# Editing a nanobody against a DUF2960 family protein

The target, a DUF2960 family protein from Gammaproteobacteria: MARIVRYTYKSETKEIPFSFREFHGPFEAAAAAEGIDISDFDTMLKQVEMASNNPGAVKDFRHSYFTKLGFSKVRFVKED

The starting nanobody, numbered sequentially along its chain: EVQLVESGGGLVQPGRSLTLSCAASGFTISDNYVGWYRQAPGKQRELVAAIIGGVIVDADSVKGRFTISRDNAKNSIYLQMNSLRPEDTALYYCAAFSDERNKLYWGQGTQVTVSS

Predicted structure:
Amino acid sequence: MARIVRYTYKSETKEIPFSFREFHGPFEAAAAAEGIDISDFDTMLKQVEMASNNPGAVKDFRHSYFTKLGFSKVRFVKED
Amino acid sequence: EVQLVESGGGLVQPGRSLTLSCAASGFTISDNYVGWYRQAPGKQRELVAAIIGGVIVDADSVKGRFTISRDNAKNSIYLQMNSLRPEDTALYYCAAFSDERNKLYWGQGTQVTVSS
């Protein structure tokens, strides 16, 4: 089953193919499609996720980070 | 220029306490995400504690013993380390992530050695 990520970056909406073999989730795929290096963010966040039982705070931080980069409405697109 | 400078490390006996300090310059810590990491010889660097969006996150291995805090007036963060154990021996790093610069900054590290 093919997965598609839809996202808005600085007022442009795009759709890209997605694979869990390449990316943890849709935000990471969207950043890669725009050529944005998130390796420092990813390094910090993965270690926080491994250390923490507070997944809501981690999710909010990820969302805030990508919003400040200029992303919005980042999600998987359902067929139907 | 962004700088993070740690201090307060040293040699202490098991069961004792130590306070680490990290002074930041070139950015304001109240608007960024900050934390303490450690690396023992031959091991990977691991998170000890962090402040993320006003929420404190700490590793299970130090939970209840170590406390991260922030003093925005001094542009500094601290790590209070209580009930120290030999396994806490490591080089401790202050780190800050700047979302404006999209970059993770590291201090040079301060050594903590817990030994009888």
């Amino acid at each position: 089953m093919a997965r598609i990520v839809r996202y808005t970056y600085k007022s442009e909406t795009k759709e890209i193919p997605f694979s869990f073999r390449e990316f943890h989730g849709p935000f990471e795929a969207a950043a890669a499609a725009e050529g944005i290096d998130i390796s420092d963010f990813d390094t910090m966040l993965k270690q926080v996720e491994m250390a923490s039982n507070n997944p809501g705070a981690v999710k909010d931080f990820r969302h805030s980070y990508f919003t400040k980069l200029g992303f919005s409405k980042v999600r998987f697109v359902k067929e139907d | 220029e962004v700088q993070l400078v740690e201090s307060g490390g040293g040699l202490v006996q098991p069961g004792r306490s130590l306070t680490l300090s990290c002074a930041a310059s070139g950015f304001t810590i109240s608007d960024n995400y900050v934390g303490w990491y450690r690396q023992a010889p031959g091991k990977q660097r691991e998170l000890v504690a962090a402040i993320i969006g006003g929420v404190i996150v700490d590793a299970d291995s130090v939970k209840g013993r170590f406390t991260i805090s922030r003093d925005n007036a001094k542009n500094s963060i601290y790590l209070q380390m209580n009930s120290l154990r030999p396994e806490d021996t490591a080089l401790y790093y202050c780190a800050a992530f700047s979302d404006e610069r999209n970059k993770l900054y590291w201090g040079q590290g301060t050594q903590v050695t817990v030994s009888s």

All structures and binding outcomes here are computed predictions, not experimental measurements.

## The three CDR loops

Step 1 makes the binder edits Y33R, D99S and K103M. On the target, Y33 rests against F61, D99 forms a salt bridge with K68, and K103 grazes D40. Predicted binding is greatly reduced, so the starting design remains the current lead. No reliable pose emerges, leaving no contacts to explain the drop.

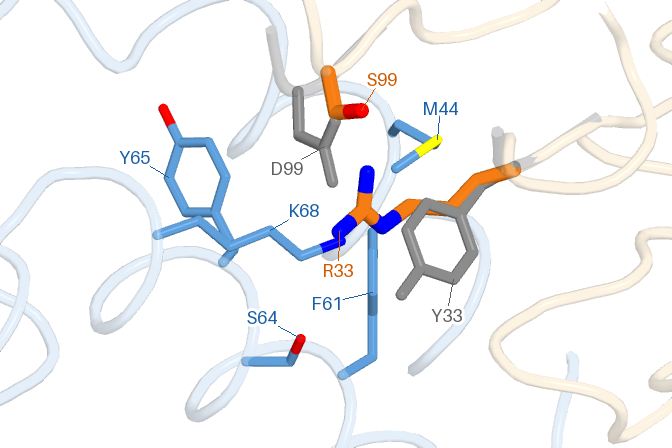
Y33R and D99S laid onto the earlier pose near target F61 and K68, with old side chains gray, new ones orange and target residues blue. Only one of the repeated predictions is pictured each time, with dashes for its possible hydrogen bonds; the description keeps to bonds found in a majority of the models.

Step 2 makes I52L, V57I and D99V. I52 touches target V48 and F61, V57 touches target S52, and D99 pairs with target K68. Predicted binding is improved, and this becomes the current lead. L52 reaches target L45, A57, V58 and F61, I57 meets target V48 and N54, and V99 lies against target Y65 and K68. Broader nonpolar contact may outweigh the lost salt bridge, though no edit is isolated.

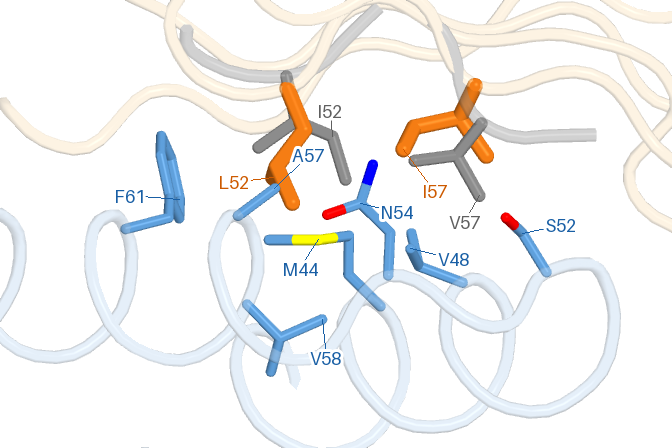
I52L and V57I near target V48, N54, A57 and F61.

Step 3 tries G53D, I57V and D58Y. G53 brushes target F61, I57 contacts target V48 and N54, and D58 skims target A51 and S52. The variant is far inferior by the score. The pose shifts, moving V57 onto target A51 and S52, while D53 and Y58 make little contact. Losing the hydrogen bond from binder Y37 to the target's Q47 may contribute.

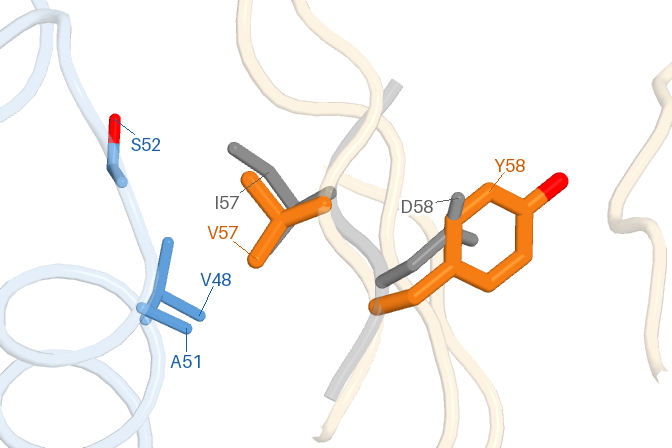
I57V and D58Y near target V48, A51 and S52, with the old binder laid onto the new pose.

Step 4 pairs L52F with L104K. L52 sits on the target patch around F61, while L104 touches target D40 and M44 and hydrogen-bonds through its backbone to D40. Predicted binding is reduced. F52 meets target F41, F61, S64 and Y65, but K104 holds no lasting contact. Despite the nearby acid, position 104 seems to suit a nonpolar side chain better.

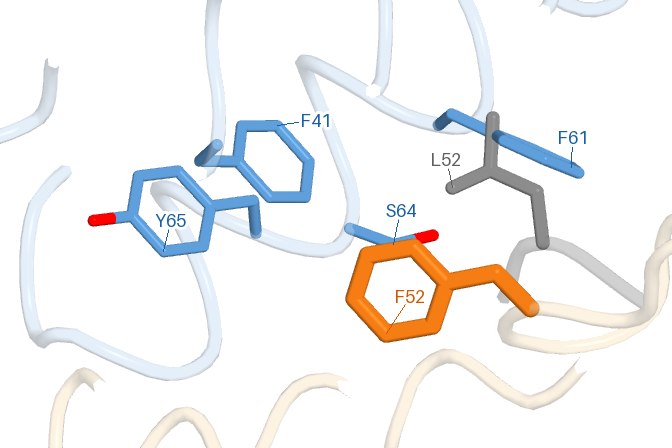
L52F near target F41, F61, S64 and Y65, with the old binder laid onto the new pose.

Step 5 makes D31Q, G53I and N102M. D31 and G53 graze target K68 and F61 respectively, and N102 hydrogen-bonds to target Y65 and the D37 backbone. Predicted binding is sharply reduced. Q31 is disengaged, I53 touches target D60 and F61, and M102 touches target L69. Methionine cannot reproduce the amide's hydrogen bonds, a plausible cost.

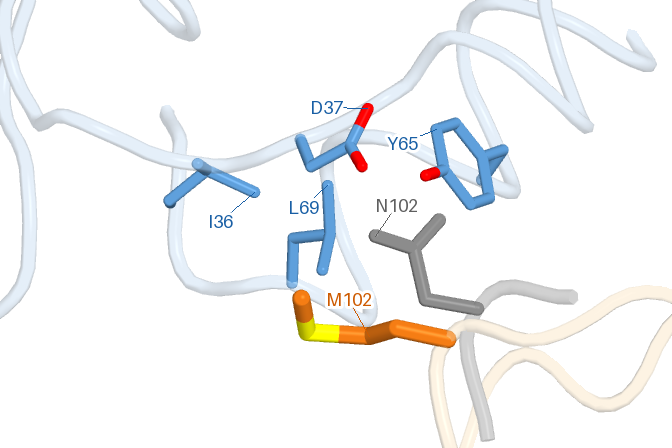
N102M near target D37, Y65 and L69.

## CDR3 and the target surface from D40 to Y65

Step 6 combines L52F, V99T, N102D and L104F. In order, the old residues engage the target's F61 patch, Y65 and K68, D37 and Y65, and D40 and M44. By the score, the result is far inferior. It cannot be placed reliably on the target, so the cause stays open.

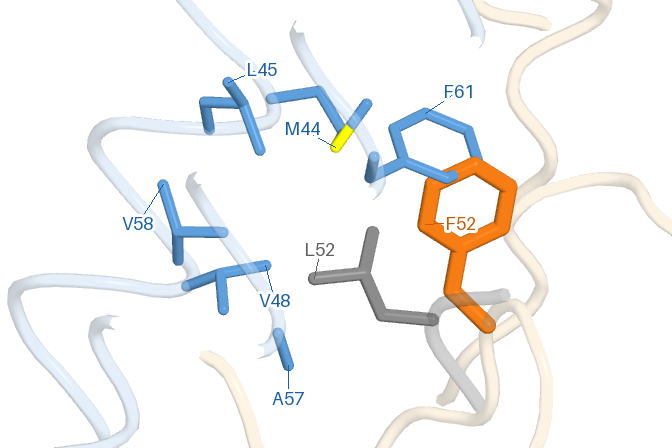
L52F laid onto the earlier pose near target L45, V58 and F61.

Step 7 makes G54S, I57V, F97L and L104E. G54 has no lasting partner; on the target, I57 touches V48 and N54, F97 touches D40, F41, M44 and Y65, and L104 holds D40 and M44. Predicted binding is greatly reduced. L97 keeps the same partners, but E104 loses the backbone hydrogen bond and sits close to target D40, so repulsion between the acids is a likely contributor.

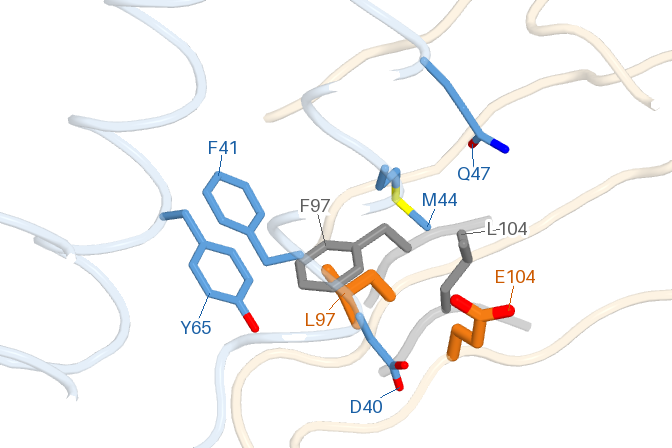
F97L and L104E near target D40, F41, M44 and Y65.

Step 8 tries I57V, E100D, N102T and L104E. I57 touches target V48 and N54, E100 has no stable contact, and N102 and L104 hydrogen-bond to target D37, Y65 and D40 between them. This variant is far inferior by the score. No dependable pose is found, though disturbing both CDR3 anchors could be responsible.

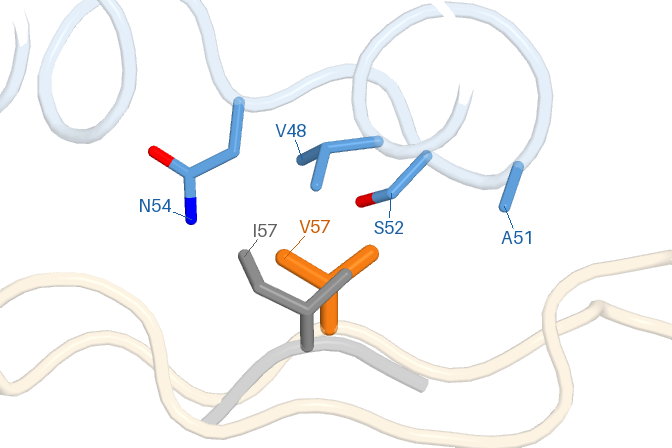
I57V laid onto the earlier pose near target V48, S52 and N54.

Step 9 makes I57V and L104M, where I57 meets target V48 and N54 and L104 meets target D40 and M44. Predicted binding is essentially unchanged, and the step 2 design remains the current lead. V57 touches target V48 and S52, and M104 preserves leucine's contacts. This suggests that I57V alone does not explain the earlier losses.

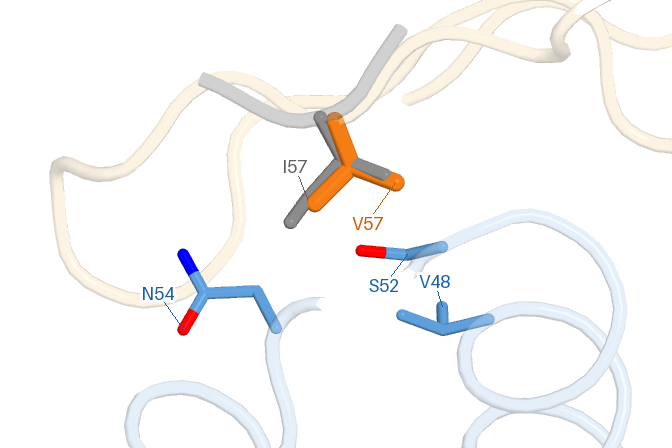
I57V near target V48, S52 and N54.

Step 10 makes F97L and S98L. F97 lies against target D40, F41, M44 and Y65, while S98 has no regular partner. Predicted binding is improved, and both edits enter the current lead. L97 keeps those contacts and adds target F61, L98 stays out of contact, and binder Y33 gains hydrogen bonds to target S64. The pair may help neighbouring loops settle against the target.

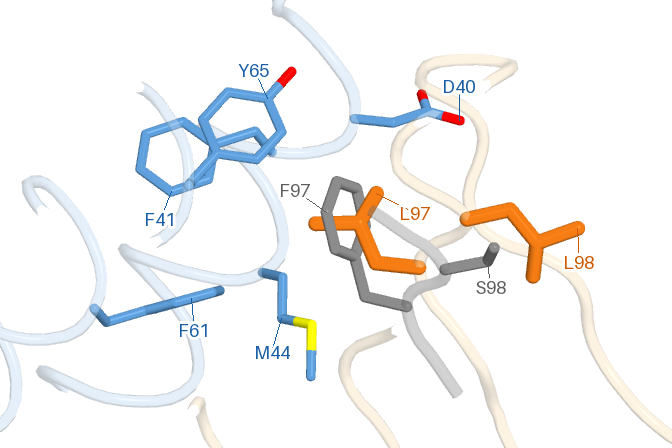
F97L and S98L with target F41, M44, F61 and Y65.

## Around target S64 and K68

Step 11 makes D31S, Y33F, D58Y and V99E. D31 and D58 graze the target, Y33 hydrogen-bonds to target S64 and the Y65 backbone, and V99 touches target K68 and L69. Predicted binding is greatly reduced. F33 touches only target M44 and V48, and E99 forms a salt bridge with target K68. That pairing apparently cannot offset the other changes, including the missing tyrosine hydroxyl.

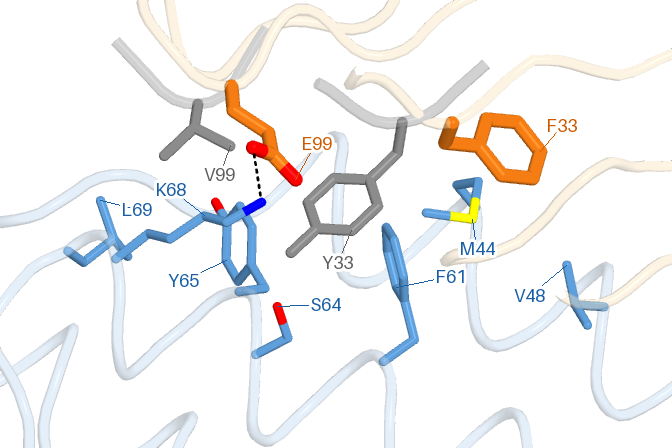
Y33F and V99E near target M44, S64, Y65 and K68.

Step 12 tries G53D and I57V. G53 skims target S64, and I57 contacts target V48, N54 and A57. The variant is inferior by the score. D53 gains a salt bridge to target K68 and V57 meets target V48 and F61, but binder Y33 loses its hydrogen bonds to target S64, perhaps an unfavorable trade here.

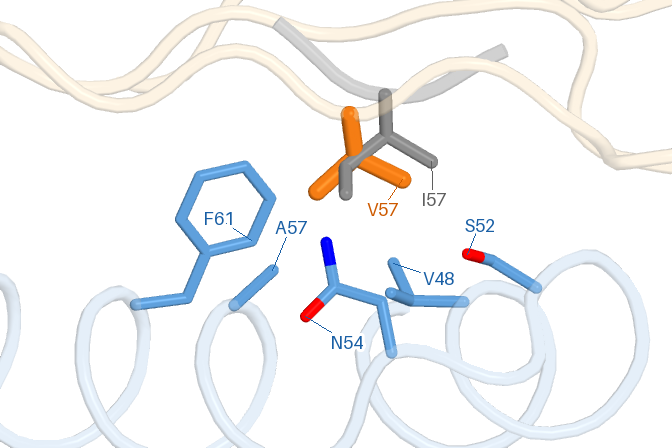
I57V near target V48, N54, A57 and F61.

Step 13 combines Y33N, V34L, N102I and L104I. On the target, Y33 spans M44, F61, S64, Y65 and K68, V34 brushes M44, and N102 and L104 hydrogen-bond to Y65 and D40 respectively. Predicted binding is reduced. N33 retains only target F61, I102 trades its hydrogen bond for nonpolar contact, and I104 keeps the backbone bond. The losses at 33 and 102 seem the likeliest causes.

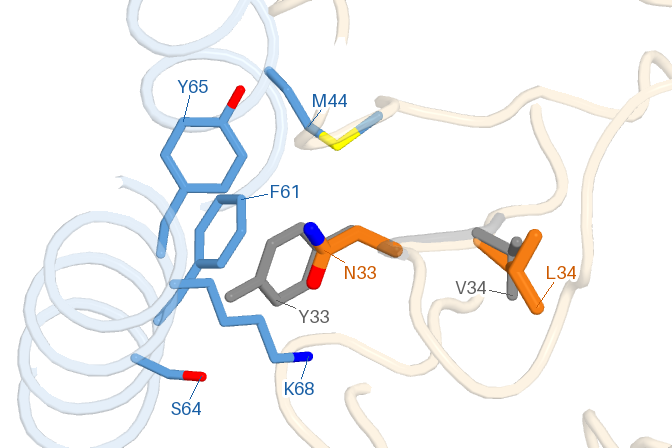
Y33N and V34L with target M44, F61 and S64.

## CDR2 and CDR3 across the target helices

Step 14 makes D58Y and L104M. D58 grazes target S52, and L104 holds target D40. Predicted binding is sharply reduced. Y58 remains marginal, M104 adds target M44, and binder Y33 loses its bonds to target S64. Since step 9 tolerates L104M, suspicion falls on D58Y, although its contacts do not show why.

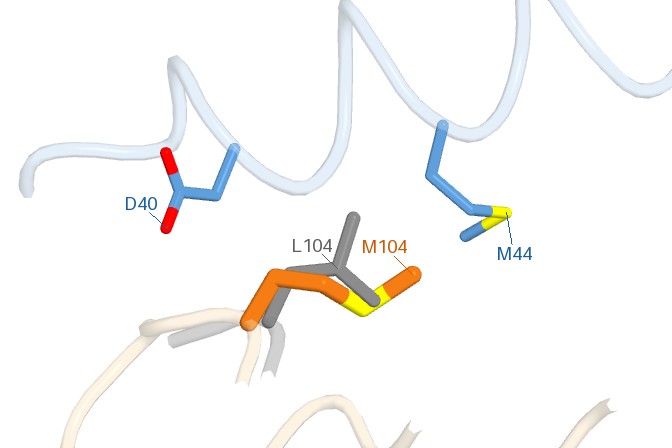
L104M near target D40 and M44.

Step 15 makes G53D, I57V, E100D and L104M. G53 skims target S64, I57 touches target V48, N54 and A57, E100 has no lasting contact, and L104 holds target D40. The variant is superior by the score and becomes the current lead. D53 bonds to target S64 and K68, V57 meets target V48 and F61, and M104 adds target M44. Only E100D and L104M separate this from step 12, so together they reverse that outcome, although D100 has no steady partner. D53 may now compensate for binder Y33 releasing target S64.

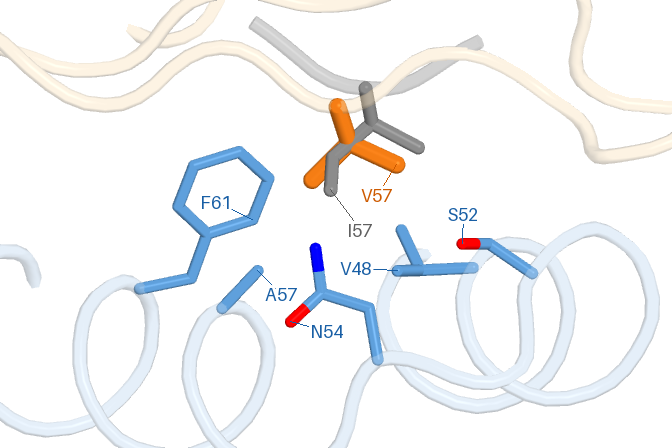
I57V near target V48, A57 and F61.

Step 16 tries Y33E, A50R, V55W and L97W. Y33, A50 and V55 all touch target F61, and L97 sits against target D40, F41, M44 and Y65. Predicted binding is greatly reduced. No trustworthy pose results; new charges and bulky rings probably fit this largely nonpolar surface poorly.

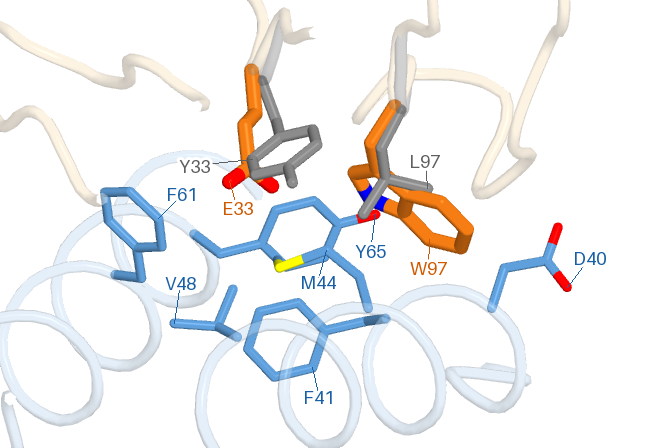
L97W and Y33E laid onto the earlier pose near target F41, M44 and F61.

Step 17 makes D31F, D58E, L97E and N102L. D31 and D58 graze target K68 and S52 respectively, L97 contacts target D40, F41, M44 and Y65, and N102 hydrogen-bonds to that Y65. The result is far inferior by the score. F31 rests on target K68, but E97 loses target M44 and Y65, and L102 exchanges its hydrogen bond for contact with target I36 and L69. A weaker hold on target Y65 may explain the drop.

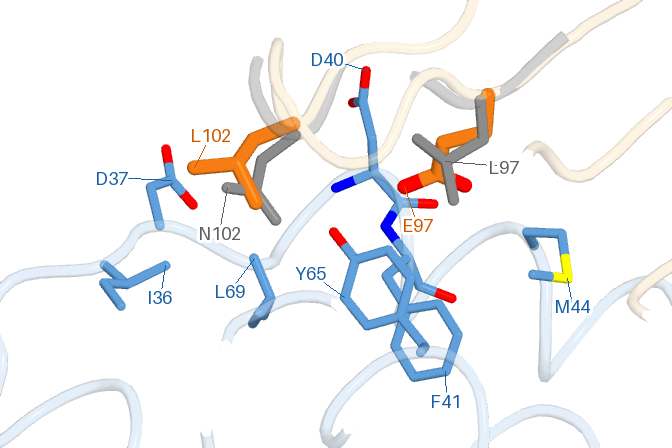
L97E and N102L near target I36, F41, Y65 and L69.

## The whole interface

The best design comes from step 15. It carries I52L, G53D, F97L, S98L, D99V, E100D and L104M, with position 57 back to valine. Its predicted binding is greatly improved over the start, and its interface is modelled with confidence.

Its sequence: EVQLVESGGGLVQPGRSLTLSCAASGFTISDNYVGWYRQAPGKQRELVAAILDGVIVDADSVKGRFTISRDNAKNSIYLQMNSLRPEDTALYYCAALLVDRNKMYWGQGTQVTVSS

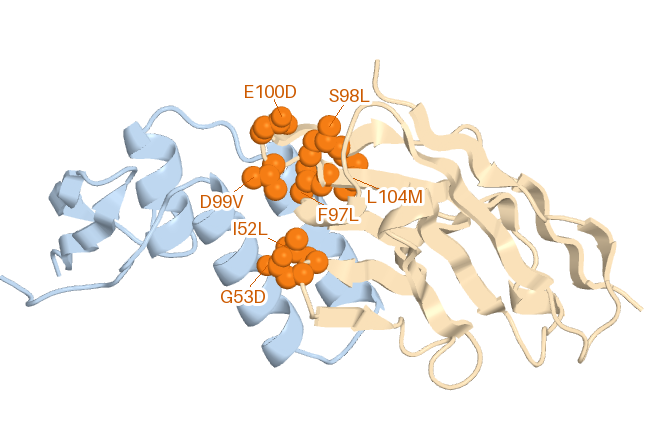
The final complex, with the target pale blue, the binder pale orange and side chains that differ from the start as orange spheres.

The predictions favor a binder that covers target F41, M44, V48, F61 and Y65 with Y33 and medium-sized aliphatic side chains at 52, 55, 57, 97 and 99. Leucine or methionine suits binder position 104, whose backbone bonds to target D40. Polar contacts border this core: binder Y37 to target Q47, binder N102 to target Y65, and binder D53 to target S64 and K68, although D53 appears in an improvement only alongside D100 and M104.

The predictions disfavor charge at binder positions 33, 97 and 104, phenylalanine at 52, and replacing Y33, D58 or N102. Because every step combines edits, these preferences remain inferences from recurring patterns.